# A minibinder against a DUF2188 domain-containing protein from Luteitalea

The surface covered by the binder consisted of a helix, bearing both hydrophobic and charged side chains, and the extended loop preceding it. It belonged to a DUF2188 domain-containing protein from an unclassified Luteitalea, and the binder was a 77-residue miniprotein that faced it with a set of β-strands.

Target sequence: MVVQQQLPPKLSSRDLVLRQTGQGWRVEDATGRQVCETLSSMAEARLIGRTFAVGRARVWVYRQERWSLLDGD

Starting binder sequence: SKSAEVFDDGKGNVAVKFEKKGKTYIVLFNPKDPKAIKLYKFDKNGYLKLIKIFKGAKKMVKLFMKHPDEAAKKFPV

Backbone model:
């Protein structure tokens, strides 16, 4: 189940954000810093995000002005 | 002494994270359409950079799926 919210989540220092932009998908650390090149697909962003987050806190997704938690689907 | 780590999105995409000679790499591919392997490398600041795309990669993809540790050892990095 995907829980979506408009308000930004409270990020821990280990969290990552997958952000949809007009240029593609960004993978960001908790400070908003991009940790790889902007990716052309959500599928790549999802996998890349999971490789950073293994054994760590959460991976968040920002798209269409809403936040949700990546649930490993 | 580290094992290769395999990540699967359940939608036909696979990533394998491995270490070689003190460097950490990720390869990305689709085992159901294994036309290419994308090779990424972590730099010293933790930034993940795409450094190469290997085409015609069917054999290597198959090896990553069957024996990821062996594939990582043989991968040309």
């Amino acid at each position: 189940m995907v829980v979506q919210q408009q308000l930004p989540p409270k990020l821990s220092s280990r969290d990552l954000v997958l952000r949809q932009t007009g240029q593609g998908w960004r993978v960001e650390d908790a400070t908003g810093r991009q940790v790889c090149e902007t990716l052309s697909s959500m599928a790549e962003a999802r996998l890349i995000g999971r490789t950073f987050a293994v054994g760590r806190a959460r991976v968040w997704v920002y798209r269409q002005e809403r936040w949700s938690l990546l649930d490993g689907d | 002494s580290k094992s290769a780590e395999v990540f699967d999105d359940g939608k036909g995409n696979v990533a394998v994270k491995f270490e070689k000679k003190g460097k950490t790499y990720i390869v990305l591919f689709n085992p159901k359409d294994p036309k290419a392997i994308k090779l990424y490398k972590f730099d010293k600041n933790g930034y993940l950079k795409l450094i190469k795309i290997f085409k015609g990669a069917k054999k290597m993809v198959k090896l990553f799926m069957k024996h990821p540790d062996e594939a990582a050892k043989k991968f040309p990095v």

All structures were computed, and the effect of each substitution was judged from the predicted interface, with nothing measured. Each variant was made from, and compared with, the working design, meaning the best one up to that point.

## 1. F7R

The F7R substitution made the modelled interaction much weaker. Binder F7, on the first strand, had rested against R50 and T51 of the target helix, and the variant could not be placed reliably. Arginine probably sacrificed hydrophobic packing while bringing a positive charge close to that of target R50.

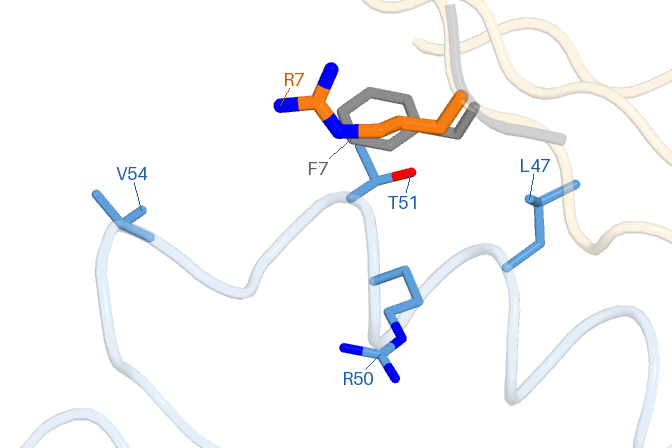
F7R beside target L47, R50, T51 and V54, with the old side chain in gray, the new one in orange and target residues in blue. Only one of the repeated predictions is pictured each time, with dashes for its possible hydrogen bonds; the text follows the consensus of the predictions, so the two can differ.

## 2. I26A and Y47E

Together, I26A and Y47E gave a far poorer predicted binder. Binder I26, on the third strand, had touched target T51. Binder Y47, on the fifth, had lain along target Q34, V35 and C36 and hydrogen-bonded to the backbone of E37. Both substitutions removed nonpolar surface, and either could explain why no dependable complex emerged.

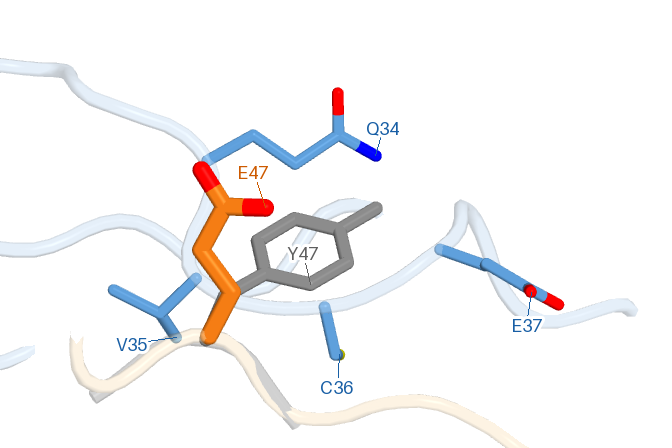
Y47E, overlaid on the earlier design's pose, with target Q34, V35, C36 and E37.

## 3. F7M

With F7M, the design was expected to be a weaker binder. Methionine kept the position hydrophobic, yet the binding geometry became uncertain. Taken with F7R, this suggested that the surface at target R50 and T51 suited a flat, rigid ring better than a flexible chain.

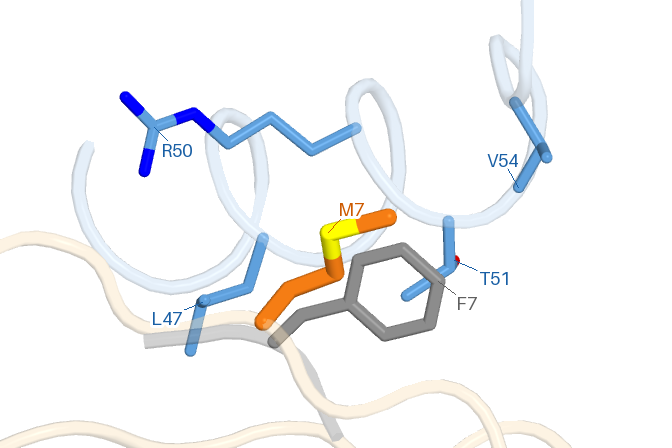
F7M with target L47, R50, T51 and V54.

## 4. L48M

The modelled interaction weakened with L48M. Binder L48, on the fifth strand, had formed a backbone hydrogen bond with target V35 while its side chain met target I48 and F52, bridging loop and helix. Methionine preserved these contacts and also reached target C36, although binder D9 lost touch with target L47. The local contacts did not explain the decline.

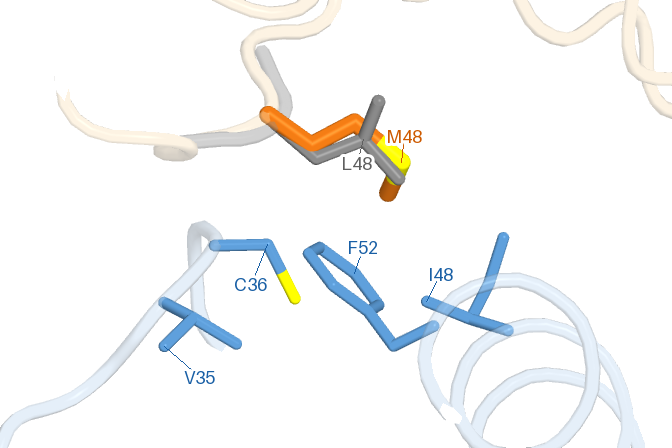
L48M with target V35, C36, I48 and F52.

## 5. Y40N and G46E

The variant carrying Y40N and G46E was a much poorer predicted binder. Binder Y40, on the fourth strand, had leaned on target I48, while G46, on the fifth, only grazed target V35 and F52. The variant found no convincing placement. Loss of the ring or a new charge beside hydrophobic residues could have been responsible.

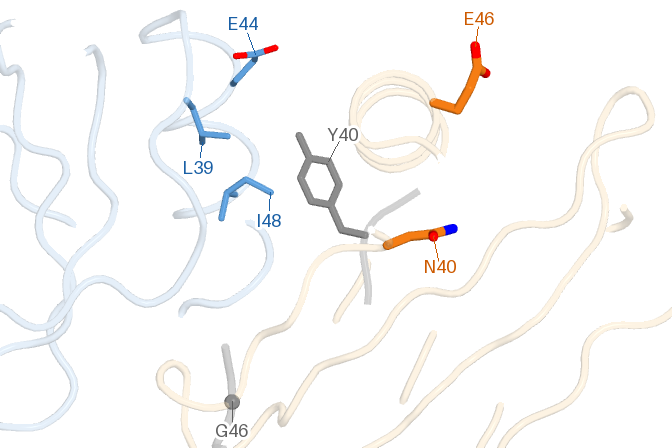
Y40N and G46E with target L39, E44 and I48.

## 6. G46I and L48M

Pairing G46I with L48M greatly weakened the modelled interaction and left the binder's position unresolved. Because L48M alone had cost less, the further loss pointed to G46I, at least in this combination. Both variants that replaced binder G46 fared badly, perhaps because the site had little room or needed the backbone freedom of glycine.

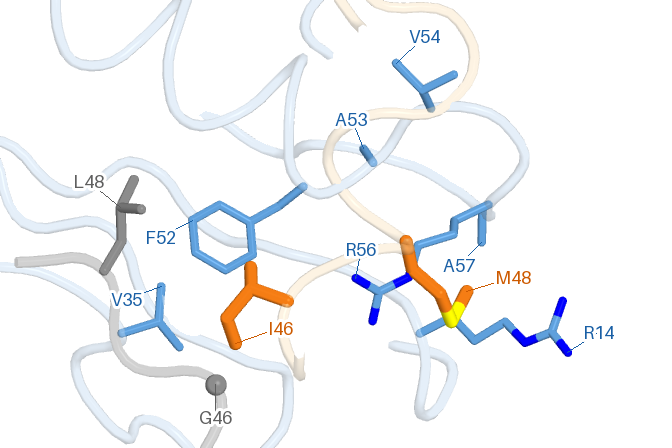
G46I and L48M, overlaid on the earlier design's pose, with target residues including V35, F52, A53 and V54.

## 7. E5Q and K49N

Predicted binding was essentially unchanged by E5Q and K49N, and neither was kept. Binder position 5, on the first strand, had no persistent target contact with either side chain. On the fifth strand, asparagine gave up the marginal contact of K49 with target E37, and binder Y47 gained a hydrogen bond to the backbone of target C36. Neither charge appeared important.

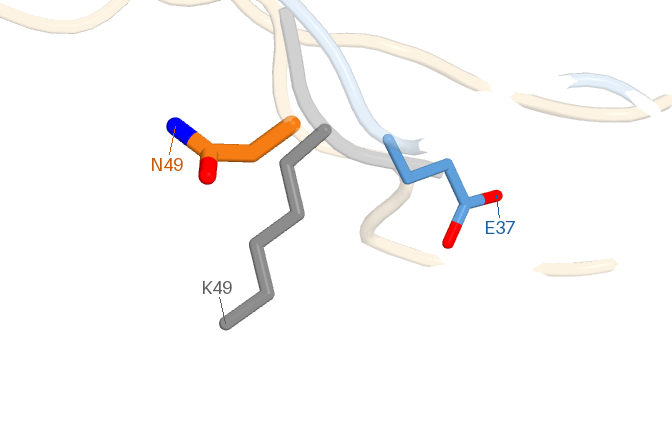
K49N with target E37.

## 8. K11E

K11E left the modelled interaction about as strong as before and was not retained. Binder K11, in a loop, had stood near the like charge of target R46. Glutamate could in principle have turned repulsion into attraction, but it scarcely reached the arginine.

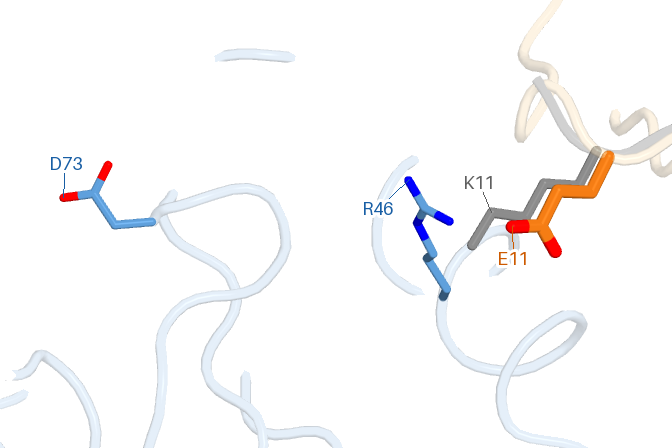
K11E with target R46 and D73.

## 9. L50D

A far weaker binder was expected from L50D. Binder L50, on the fifth strand, had only brushed target E37, yet the variant had no trustworthy docking geometry. So small a contact did not account for the loss. Aspartate may have repelled target E37 or, being a poor strand former, disturbed the binder itself.

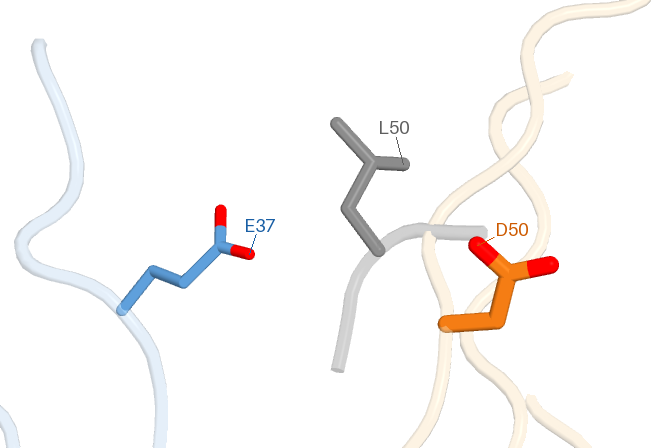
L50D, overlaid on the earlier design's pose, with target E37.

## 10. F42Y and Y47H

Combining F42Y with Y47H produced a much poorer predicted binder. Binder F42, on the fourth strand, had met target F52, and binder Y47 had covered the target loop from Q34 to C36. Both replacements were aromatic but more polar, which may have suited these surfaces badly. The complex was uncertain, and the two effects could not be separated.

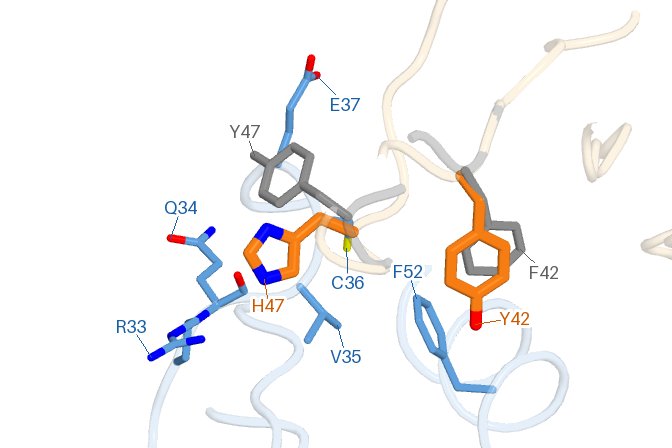
F42Y and Y47H, overlaid on the earlier design's pose, with target R33 to E37 and F52.

## 11. Y47F

Y47F strengthened the modelled interaction, and this variant replaced the starting sequence as the working design. The ring still covered target Q34, V35 and C36, and now touched E37 without hydrogen-bonding to it. Binder L48 gained contact with target C36 and a backbone-to-backbone hydrogen bond with target E37, to which the backbone of binder L50 also bonded.

Removing the hydroxyl apparently let the fifth strand pair more fully with the target loop. Elsewhere, binder D9 parted from target L47, and binder K17 lost its hydrogen bond to the backbone of target T51.

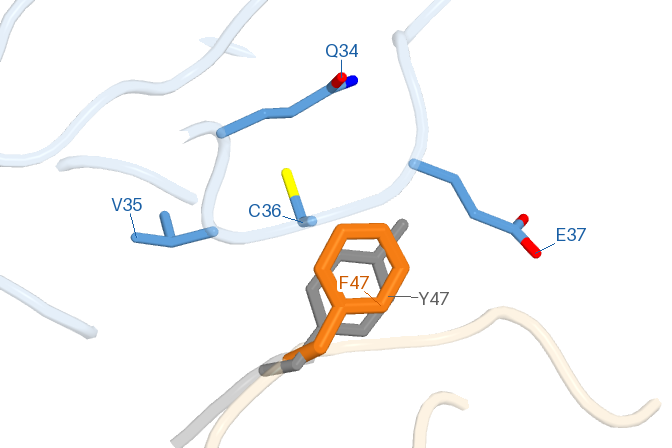
Y47F with target Q34, V35, C36 and E37.

## 12. L48F

The L48F variant was expected to be a weaker binder. Phenylalanine kept the backbone bond to target V35 and still touched C36 and F52, but lost target I48 and the backbone bond to E37. Binder I26 and L28 picked up contact with target I48, evidently without compensating. The ring probably fitted between loop and helix less well than leucine.

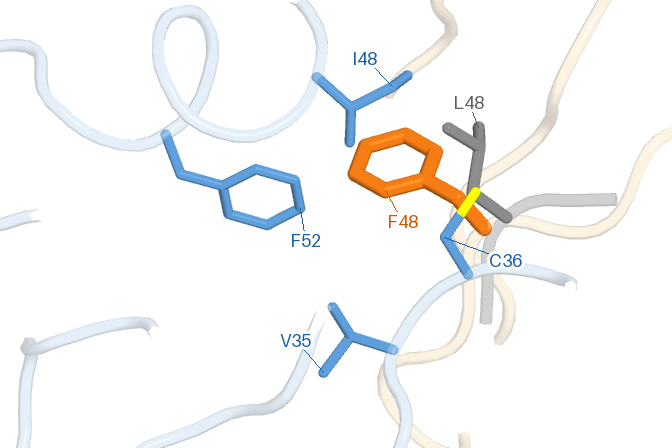
L48F with target V35, C36, I48 and F52.

## 13. A15V

A15V made no appreciable difference to predicted binding and was set aside. On the second strand, binder A15 had touched target L47, and valine extended to target I48 as well. Binder D9 regained target L47 while binder L28 lost it, suggesting that packing had mostly been redistributed.

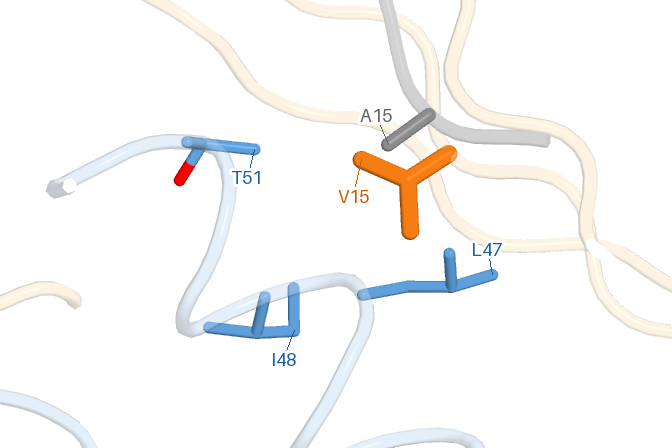
A15V with target L47, I48 and T51.

## 14. F47I and L48W

The modelled interaction became far weaker with F47I and L48W. Isoleucine held target V35 and C36 but no longer reached Q34 or E37. Tryptophan touched target C36 and I48 but lost F52. The backbone bonds to target V35 and E37 survived, so poorer side-chain fit was the likely cause, though neither substitution was tested alone.

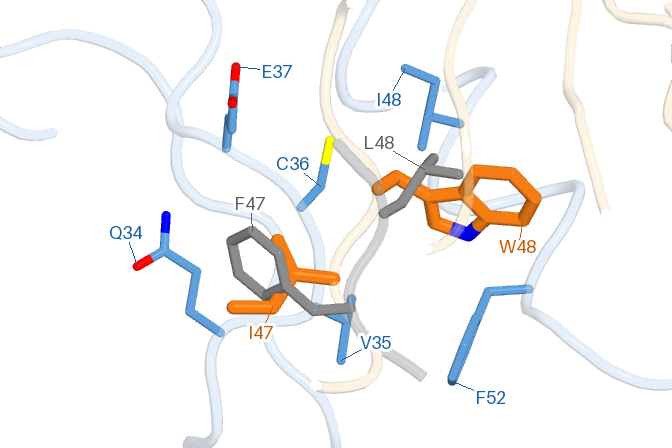
F47I and L48W with target Q34 to E37, I48 and F52.

## 15. K49H

K49H gave neither a better nor a poorer predicted binder, and lysine stayed. Histidine, like lysine, only skimmed target E37. Binder L48 lost its backbone bond to that residue while binder D9 recovered target L47, so that bond alone seemed not to be decisive.

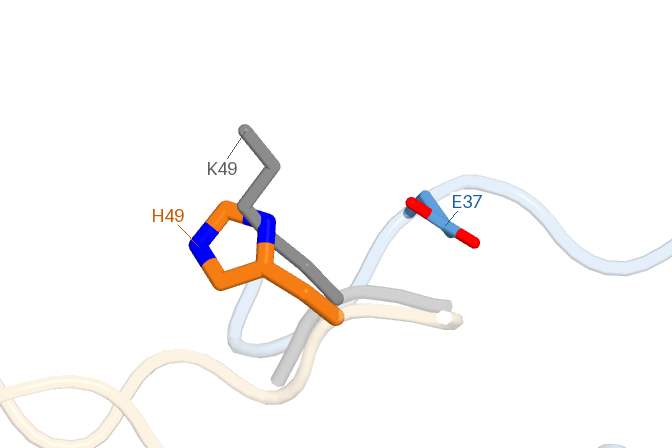
K49H with target E37.

## 16. V14A

Expected binding held steady with V14A, which was not carried forward. Either side chain at this second-strand position lay at the fringe of target L47. Small shifts elsewhere may have balanced, among them a restored hydrogen bond from binder K17 to target T51 and a lost one from binder L50 to target E37.

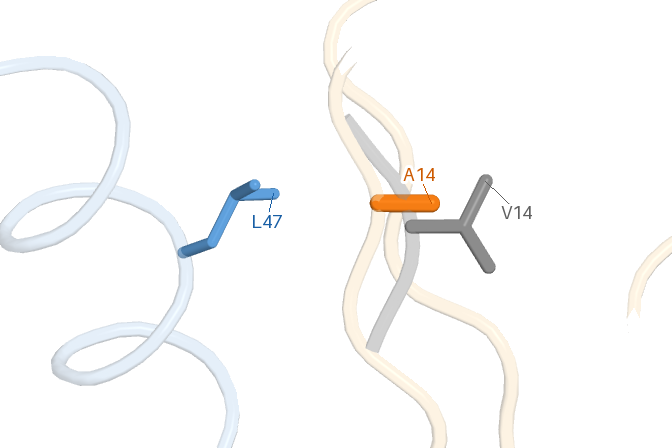
V14A with target L47.

## 17. L48M

Made this time alongside F47, L48M left the modelled interaction about the same, and leucine was retained. Methionine reproduced the backbone bonds to target V35 and E37 and the contacts with C36, I48 and F52. Its cost in variant 4 thus seemed to depend on context, possibly because the strand had been less fully paired when binder Y47 was present.

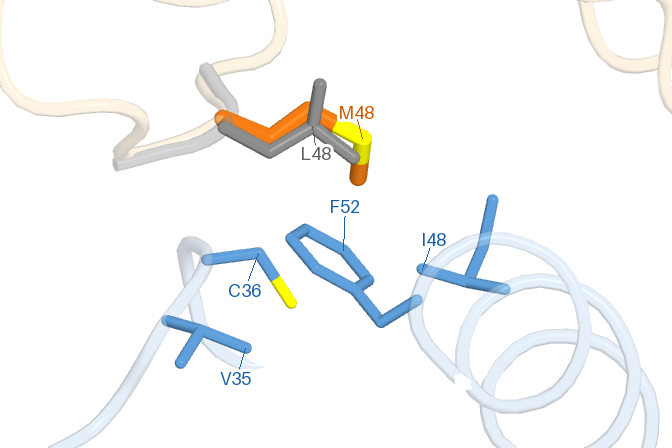
L48M with target V35, C36, I48 and F52.

## 18. N13T and Y40F

N13T and Y40F together yielded a better predicted binder, and both entered the working design. In a binder loop, N13 had hardly reached target A43 and L47, whereas threonine, with its methyl group, settled against both. Binder Y40 by now lay against target L39, as did the phenylalanine that replaced it.

Binder D9 also formed a salt bridge with target R46, binder K11 came to rest along that arginine, and binder L28 shifted from target L47 to I48. The contacts changed most around the binder loop, but the gain could not be assigned to either substitution.

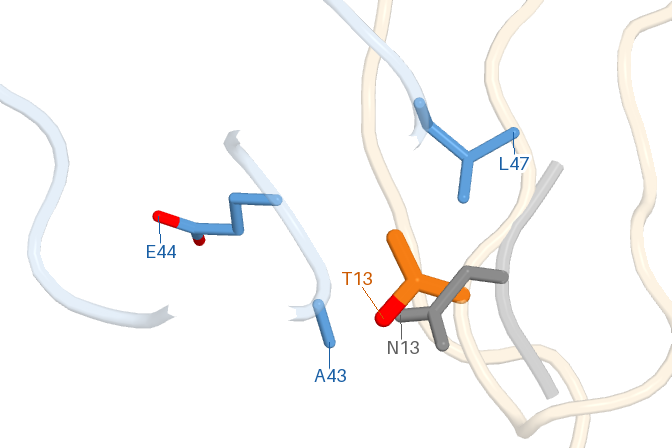
N13T with target A43, E44 and L47.

## 19. F47L

With F47L the modelled interaction grew stronger, and the substitution was kept. Leucine covered target Q34, V35 and C36 and gave up the contact with E37. An aromatic ring was therefore dispensable here, although the contacts did not reveal why leucine did better.

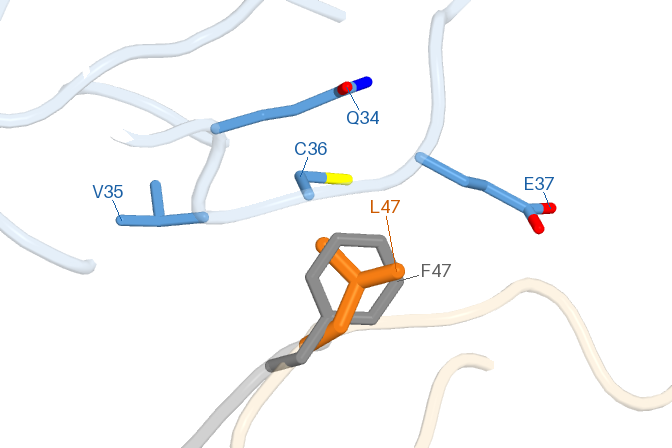
F47L with target Q34, V35, C36 and E37.

## The resulting design

Variant 19 was the best overall and a far better predicted binder than the start, with a confidently modelled interface. Its net substitutions were N13T, Y40F and Y47L.

Final binder sequence: SKSAEVFDDGKGTVAVKFEKKGKTYIVLFNPKDPKAIKLFKFDKNGLLKLIKIFKGAKKMVKLFMKHPDEAAKKFPV

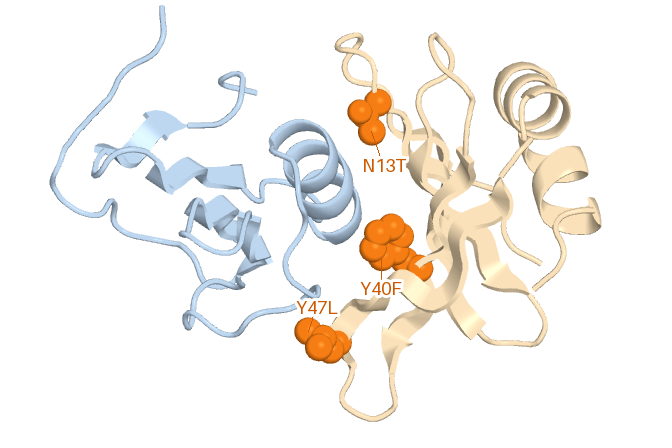
The final complex, with the target in pale blue, the binder in pale orange and side chains that differ from the start as orange spheres.

## What the target wanted from a binder

Along the target loop, the predictions favored a strand with backbone hydrogen bonds to V35 and E37. They preferred a nonpolar side chain at binder position 47, with leucine ahead of phenylalanine and phenylalanine ahead of tyrosine. At binder position 48 they favored leucine, which reached target C36, I48 and F52, with methionine at best its equal.

Along the helix, they favored hydrophobic cover: binder F7 against target R50 and T51, supported by binder I26, L28 and F42. Binder T13 and F40, favored as a pair, met target L47 and L39 respectively. Salt bridges joined binder D9 to target R46, K38 to target E44 and K11 to target D71, though their individual worth was not established.

Binder positions 5, 11, 14, 15 and 49 tolerated the substitutions tried. The predictions argued against flexible or charged replacements for binder F7, large rings at position 48 and aspartate at position 50. With less certainty, since the evidence came from paired substitutions, they also disfavored replacing binder G46, shortening I26, or adding polarity at positions 40, 42 and 47.